A surface loop rich in carboxylates and glycines poses an awkward chemical problem: its charged groups are already well solvated, and much of what remains to grip is bare backbone. The site here, on the bacterial RNA polymerase-binding transcription factor DksA, was such a loop, together with the end of the preceding helix. All structures and binding outcomes below were predicted from models of the complex, not measured.

Target sequence: MTQDEARAALLKRQAELDEEDRISAEGRAPVTLQQDSVGRLSRMDAMQQQAMAQAQERRRAAERKRIEAALQRLDEGEWGYCVRCGDEIAEKRLEHDPSVASCVNCAAAA

Starting minibinder: SNRERGERGAEAFLIALRALVANGASPTEFVKLLIQFNREAKGYPKELVEEALAEAKERLAAMQ

Modelled complex:
């Protein structure tokens, strides 16, 4: 994977996260509940749905931070090297996830 | 020649490395210098690269 390919993949993933955020925000729009003899949502169910949405937002935010850091490493000529030891990161790791910051050895030692 | 360029590059790296140590540089700054050298040294004789990195790797291990 070249640096140009890595940058393109990272920018594409960033756009996908932006779209996921847009869809998630639309899904949080108020829903008109029908009032019938079989209630559909409880206060506890609403709190659980909110907690799951917040967890998903945190996961996307964490991935966005990794992508931003990887794009910065590309700009500085540091992409493809472990941020903990400086060794080259295996090409297969970078092909699987171009945002990885550490080699297998340093990741395992964490 | 590649050997002469490698020798000058390794000397510059060791000078910069020793300056970082003398100034109490953070592990992050230390690793950035390692990355720069690993990238620049890809065409250098391997024995020269390994010799230059031996000091740096020993110091990095002591930080961890």
């Amino acid at each position: 994977m070249t640096q140009d390919e890595a940058r393109a993949a990272l920018l594409k993933r960033q756009a996908e996260l932006d779209e996921e955020d847009r869809i998630s925000a639309e899904g949080r729009a108020p829903v008109t509940l029908q009032q019938d003899s079989v209630g559909r949502l409880s206060r506890m169910d609403a709190m659980q749905q909110q907690a799951m949405a917040q967890a998903q937002e945190r996961r996307r935010a964490a991935e966005r931070k990794r992508i931003e850091a990887a794009l910065q490493r590309l700009d500085e000529g540091e992409w493809g090297y472990c941020v903990r030891c400086g060794d080259e990161i295996a090409e297969k790791r970078l092909e699987h996830d171009p945002s990885v910051a550490s080699c297998v050895n340093c990741a395992a030692a964490a | 020649s590649n050997r002469e360029r490698g020798e000058r590059g390794a000397e510059a790296f060791l000078i910069a490395l020793r300056a970082l140590v003398a100034n109490g540089a953070s592990p992050t700054e230390f690793v950035k210098l390692l990355i720069q050298f690993n990238r620049e040294a890809k065409g250098y004789p391997k024995e020269l690269v390994e010799e230059a990195l031996a000091e740096a790797k020993e110091r990095l291990a002591a930080m961890q």

The binder was 64 residues long, and all residues named from Glu76 to Glu88 belong to the target. Each trial mutated the working design, meaning the best variant up to that point, and was compared with it.

The first trial was Val31Trp, in binder helix 2, where valine rested against target Val83 and Arg84. The binder bearing it was predicted to engage the target far less tightly than the starting design did. No reliable bound arrangement emerged, possibly because an indole ring could not fit where the small valine had sat.

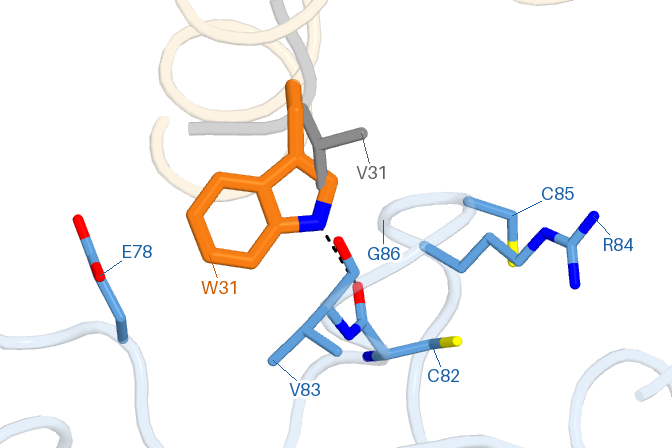
Val31Trp is shown with the old side chain in gray, the new one in orange and target residues, including Val83, Arg84 and Cys85, in blue. Only one of the repeated predictions is pictured each time, with dashes for its possible hydrogen bonds; the text goes by what most predictions agree on, which may be fewer bonds.

Ala62Pro changed a helix 3 residue that had no lasting contact with the target. Checked in silico, it looked like an upgrade, and it entered the working design. Proline made no lasting contact either, so the contacts did not explain the gain.

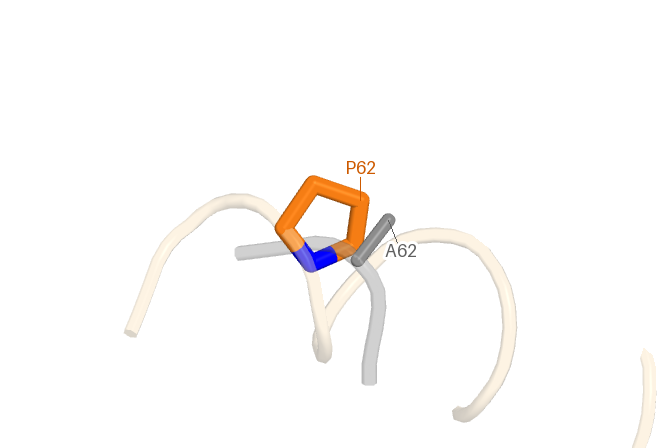
Ala62Pro is shown with no target residue near enough to draw.

Lys32Asp reversed the charge of a helix 2 lysine that formed salt bridges with target Glu76 and Glu78. All told, the variant was expected to bind far more weakly. The model could not place it with confidence. A short carboxylate facing those glutamates probably turned attraction into repulsion.

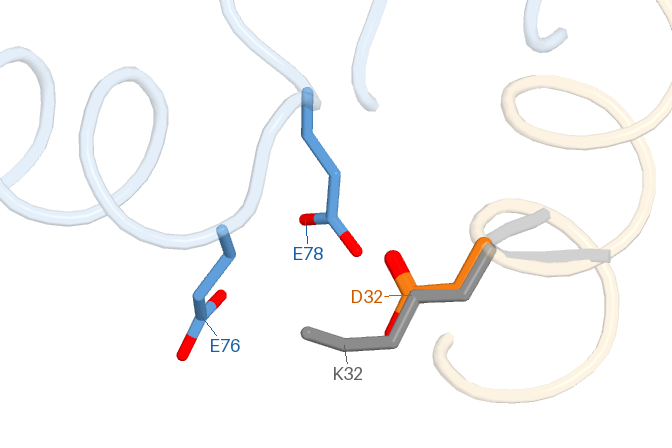
Lys32Asp is overlaid on the earlier design's pose, beside target Glu76 and Glu78.

Lys32Asn/Lys57Arg altered the same lysine along with one in helix 3 that paired with target Asp87. By prediction, the combination severely impaired binding, and it left the binding geometry uncertain. Losing the charge at position 32 was a plausible cause, since arginine preserved it at 57, but neither mutation was tested alone.

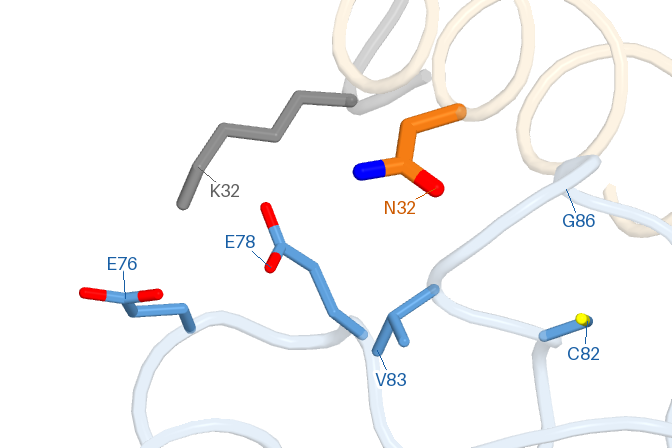
Lys32Asn is overlaid on the earlier design's pose, near target Glu76, Glu78 and Val83.

Asn38Arg replaced a helix 2 asparagine that lay against target Tyr81 and hydrogen-bonded to the Gly86 backbone. It was roughly binding-neutral in the model, so asparagine stayed. Arginine preserved those interactions and added packing and a salt bridge with target Asp87. However, binder Lys42 lost its salt bridge to Glu88, and binder Val31 its contact with Arg84, which may have cancelled the benefit.

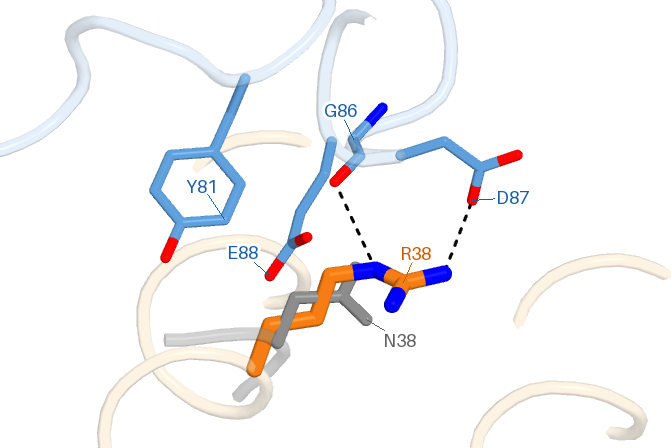
Asn38Arg is shown with target Tyr81, Gly86, Asp87 and Glu88.

Phe30Leu/Arg39Lys came next, both in helix 2. Phe30 had no persistent target contact, while Arg39 hydrogen-bonded to the backbone of target Gly77 and leaned on Tyr81. The takeaway was that predicted binding improved, and both mutations were carried forward. Lysine made the same contacts as arginine, and leucine stayed out of the interface, so the contacts revealed neither the reason nor which mutation deserved credit.

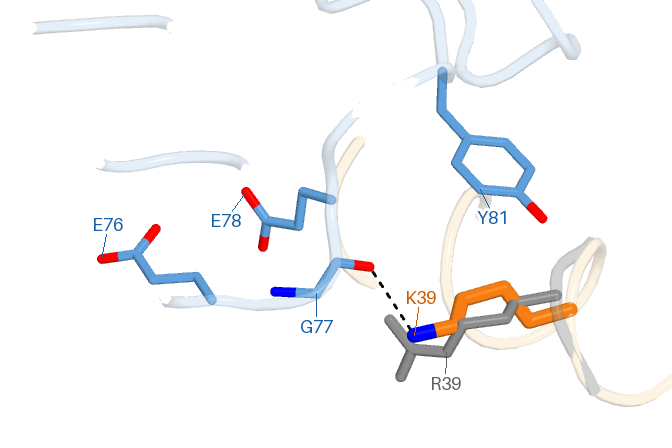
Arg39Lys is shown with target Glu76, Gly77, Glu78 and Tyr81.

Leu34Ile exchanged isomers at a helix 2 position that only grazed target Cys85 and Gly86. This binder was predicted to engage the target more tightly than the working design, and replaced it. Isoleucine settled against Gly86, and binder Val31 gained contact with Cys85. Moving the branch closer to the backbone probably gave a closer fit against the loop, where glycine has no side chain to fill a gap.

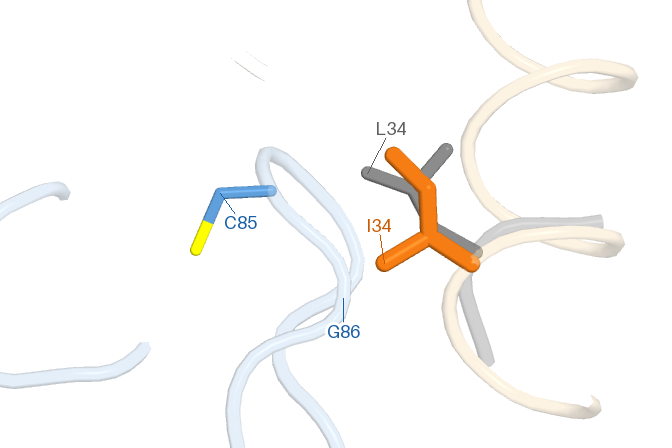
Leu34Ile is shown beside target Cys85 and Gly86.

Ile35Trp/Lys39Leu changed neighbors on one face of helix 2. Ile35 nestled among target Glu78, Tyr81 and Gly86, while Lys39 bonded to the Gly77 backbone and touched Tyr81. In silico, this looked like a major downgrade, with no dependable docking arrangement. Crowding by tryptophan or leucine's lack of a side-chain hydrogen-bond donor could each have been responsible.

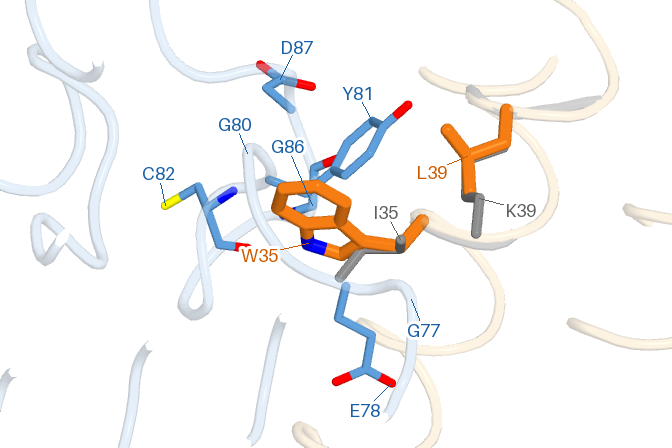
Ile35Trp/Lys39Leu is superimposed on the earlier design's pose, near target Gly77, Glu78, Tyr81 and Gly86.

Ile35Asn put a small polar residue in place of that same isoleucine, amid target Glu78, Tyr81 and Gly86. Overall, the variant was computed to bind far more weakly, and its position on the target was unresolved. Excess bulk was an unlikely explanation here. More probably, the patch needed a nonpolar surface, since an amide is costly to pull out of water without hydrogen-bond partners.

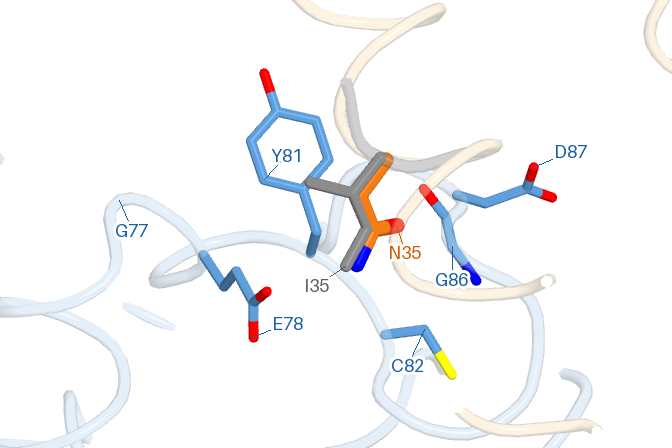
Ile35Asn is superimposed on the earlier design's pose, among target Glu78, Tyr81 and Gly86.

Gln64Arg changed the binder's C-terminal residue, which hydrogen-bonded to the backbone of target Arg84. The prediction was that it impaired binding, so glutamine stayed. Arginine packed against Arg84 without the hydrogen bond and brought positive charges close together, a likely penalty even on a mostly acidic site.

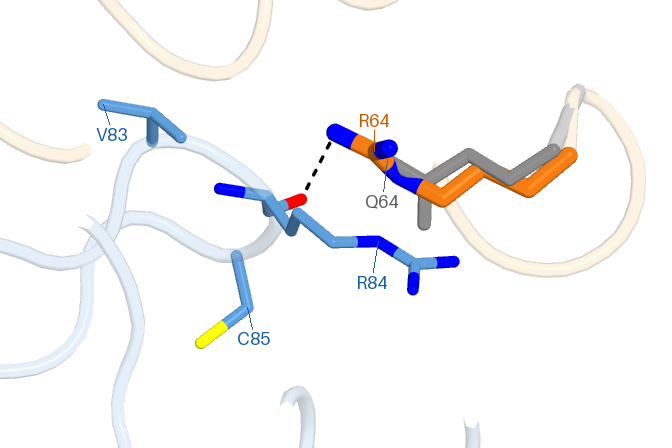
Gln64Arg is shown with target Val83, Arg84 and Cys85.

Lys57Asn replaced the helix 3 lysine that formed a salt bridge with target Asp87. It was a large loss for modelled binding. Asparagine merely brushed Cys85, and presumably lacked both the reach and the charge to engage the aspartate.

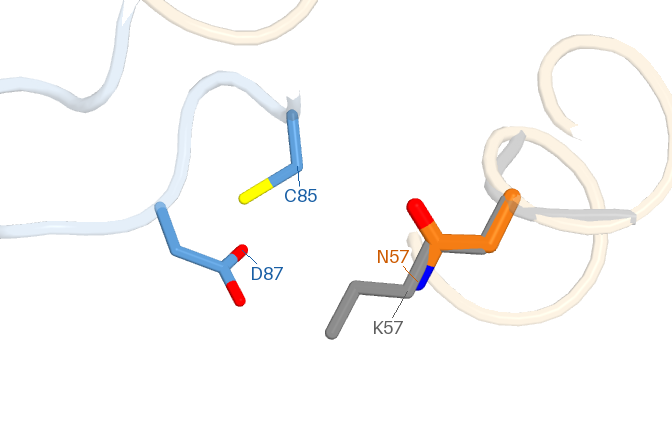
Lys57Asn is shown with target Cys85 and Asp87.

Lys32Asp/Asn38Ser altered the lysine paired with target Glu76 and Glu78 and the asparagine contacting Tyr81 and the Gly86 backbone. The upshot was that predicted binding deteriorated sharply, with no well-defined complex. Lys32Asp had already done as much alone, so this trial said little about serine.

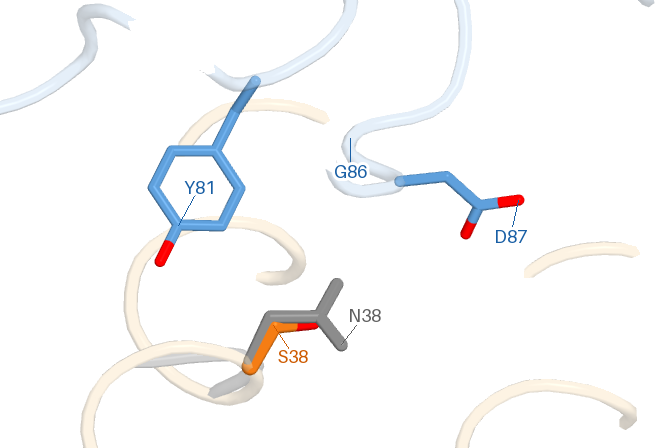
Asn38Ser is overlaid on the earlier design's pose, near target Tyr81, Gly86 and Asp87.

Ile34Trp/Lys39Tyr introduced aromatic rings where isoleucine covered target Gly86 and lysine met the Gly77 backbone and Tyr81. The binder bearing them was expected to hold the target far less tightly than the working design did. It could not be placed reliably. The rings may have kept helix 2 away from the loop, or the lysine's charge may have been missed, and the trial could not separate these effects.

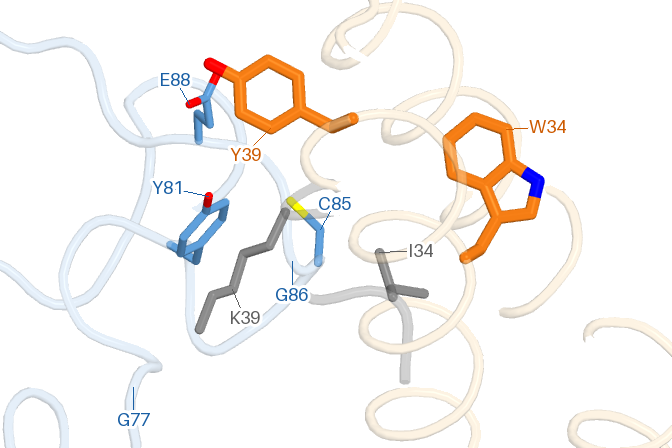
Ile34Trp/Lys39Tyr is superimposed on the earlier design's pose, near target Gly77, Tyr81, Cys85 and Gly86.

Leu60Glu changed a helix 3 residue that made only glancing contact with target Arg84 and Cys85. The computational check pointed to a large downgrade. Glutamate found no stable partner on the target, and binder Gln64 lost its hydrogen bond to the Arg84 backbone, although binder Lys32 gained packing against Glu78. Leucine may have helped position the binder's C-terminal end, a larger role than its light contact suggested.

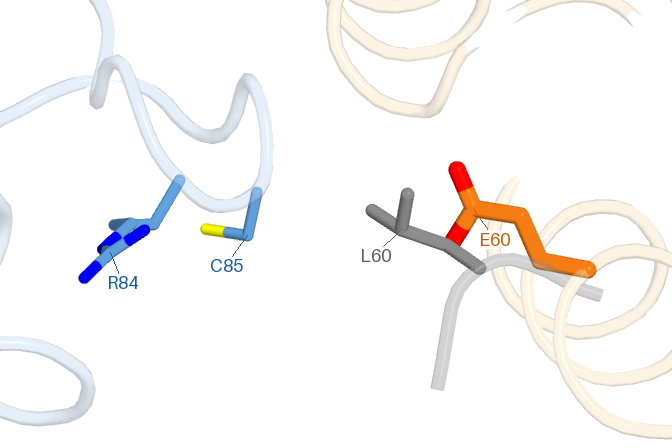
Leu60Glu is shown beside target Arg84 and Cys85.

Lys39Met put an uncharged chain of similar shape in place of the lysine that bonded to the target Gly77 backbone and lay along Tyr81. All told, this variant was predicted to bind far more weakly, and no convincing bound structure emerged. Methionine could in principle still pack against tyrosine, so the missing feature was probably the positively charged hydrogen-bond donor that lysine and arginine share. The leucine and tyrosine tried here earlier also lacked it.

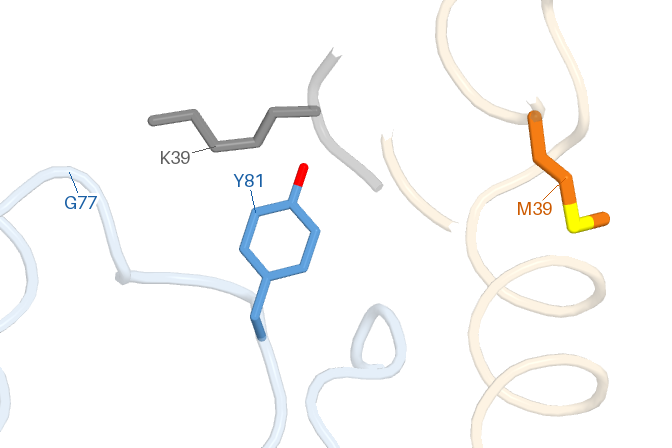
Lys39Met is overlaid on the earlier design's pose, beside target Gly77 and Tyr81.

Asn38Ser, now on its own, shortened the residue that touched target Tyr81 and hydrogen-bonded to the Gly86 backbone. According to the model, it greatly impaired binding and left the binder's placement in doubt. Serine is polar too, but it was probably too short to make the contacts that both asparagine and arginine had managed.

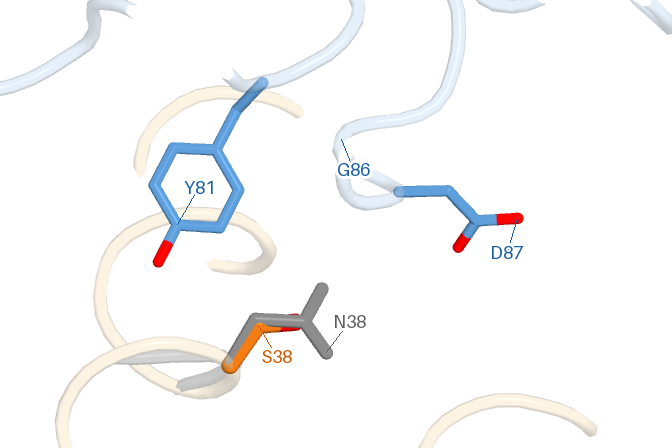
Asn38Ser is superimposed on the earlier design's pose, with target Tyr81, Gly86 and Asp87.

Val31Met lengthened the helix 2 valine, which by then rested on target Val83 and Cys85. It was a heavy loss for predicted binding. Methionine lay against Arg84, Cys85 and Gly86, while binder Lys32 lost its salt bridge to Glu76 and binder Ile35 lost contact with Gly86. The larger side chain seemed to make its contacts at its neighbors' expense, consistent with the size limit suggested by tryptophan.

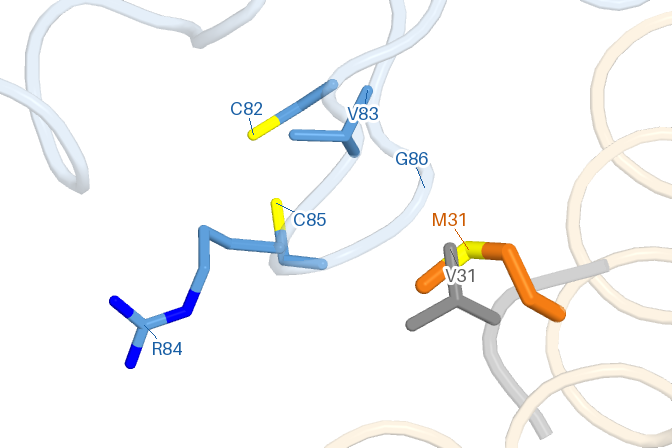
Val31Met is shown with target Cys82, Val83, Arg84, Cys85 and Gly86.

Ile34Leu/Asn38Arg restored leucine where isoleucine covered target Gly86, and replaced the asparagine contacting Tyr81 and the Gly86 backbone. The takeaway was that computed binding deteriorated greatly. Leucine only skimmed Cys85. Arginine again kept asparagine's contacts and paired with Asp87, but binder Lys42 lost Glu88 and binder Ile35 lost Gly86. Looser packing around the glycine probably contributed, though arginine's earlier neutrality need not have carried over to this background.

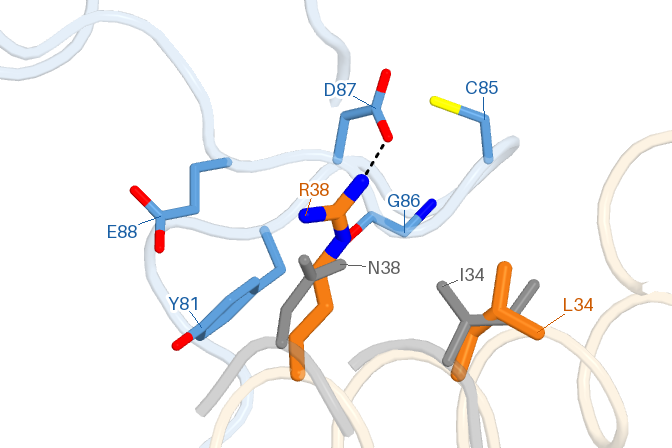
Ile34Leu/Asn38Arg is shown with target Tyr81, Cys85, Gly86, Asp87 and Glu88.

The best design overall carried Phe30Leu/Leu34Ile/Arg39Lys/Ala62Pro. It was predicted to bind far better than the starting design, and its interface was modelled with confidence.

Final sequence: SNRERGERGAEAFLIALRALVANGASPTELVKLIIQFNKEAKGYPKELVEEALAEAKERLAPMQ

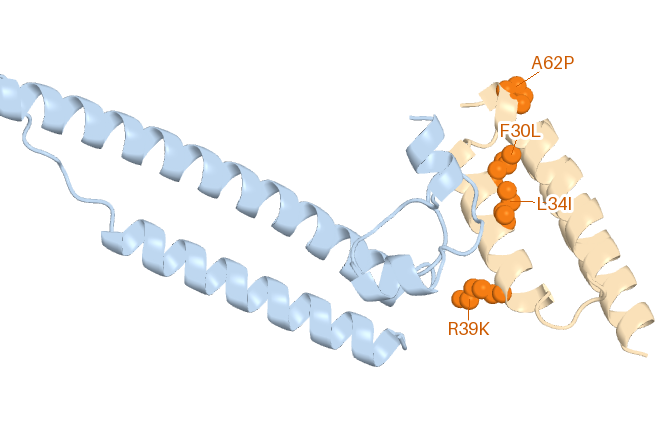
The whole final complex is shown with the target in pale blue, the binder in pale orange and the side chains that differ from the start as orange spheres.

For this target, the predictions favored a compact nonpolar patch on binder helix 2, made of beta-branched residues: Val31 against target Val83 and Cys85, Ile34 against Gly86, and Ile35 among Glu78, Tyr81 and Gly86. Beside it, they favored side chains able to lie on Tyr81 while hydrogen-bonding to the loop's backbone, with binder Asn38 reaching Gly86 and lysine or arginine at position 39 reaching Gly77.

Around that center, the favored designs placed positive charges opposite particular carboxylates: binder Lys32 at Glu76 and Glu78, Lys57 at Asp87, and Lys42, which was never mutated, at Glu88. Near target Arg84, the predictions preferred nonpolar Leu60 and neutral, hydrogen-bonding Gln64 on the binder. They disfavored larger residues at position 31, a polar one at 35, a shorter one at 38, acids at 32 or 60, loss of positive charge at 39 or 57, and an added positive charge beside Arg84.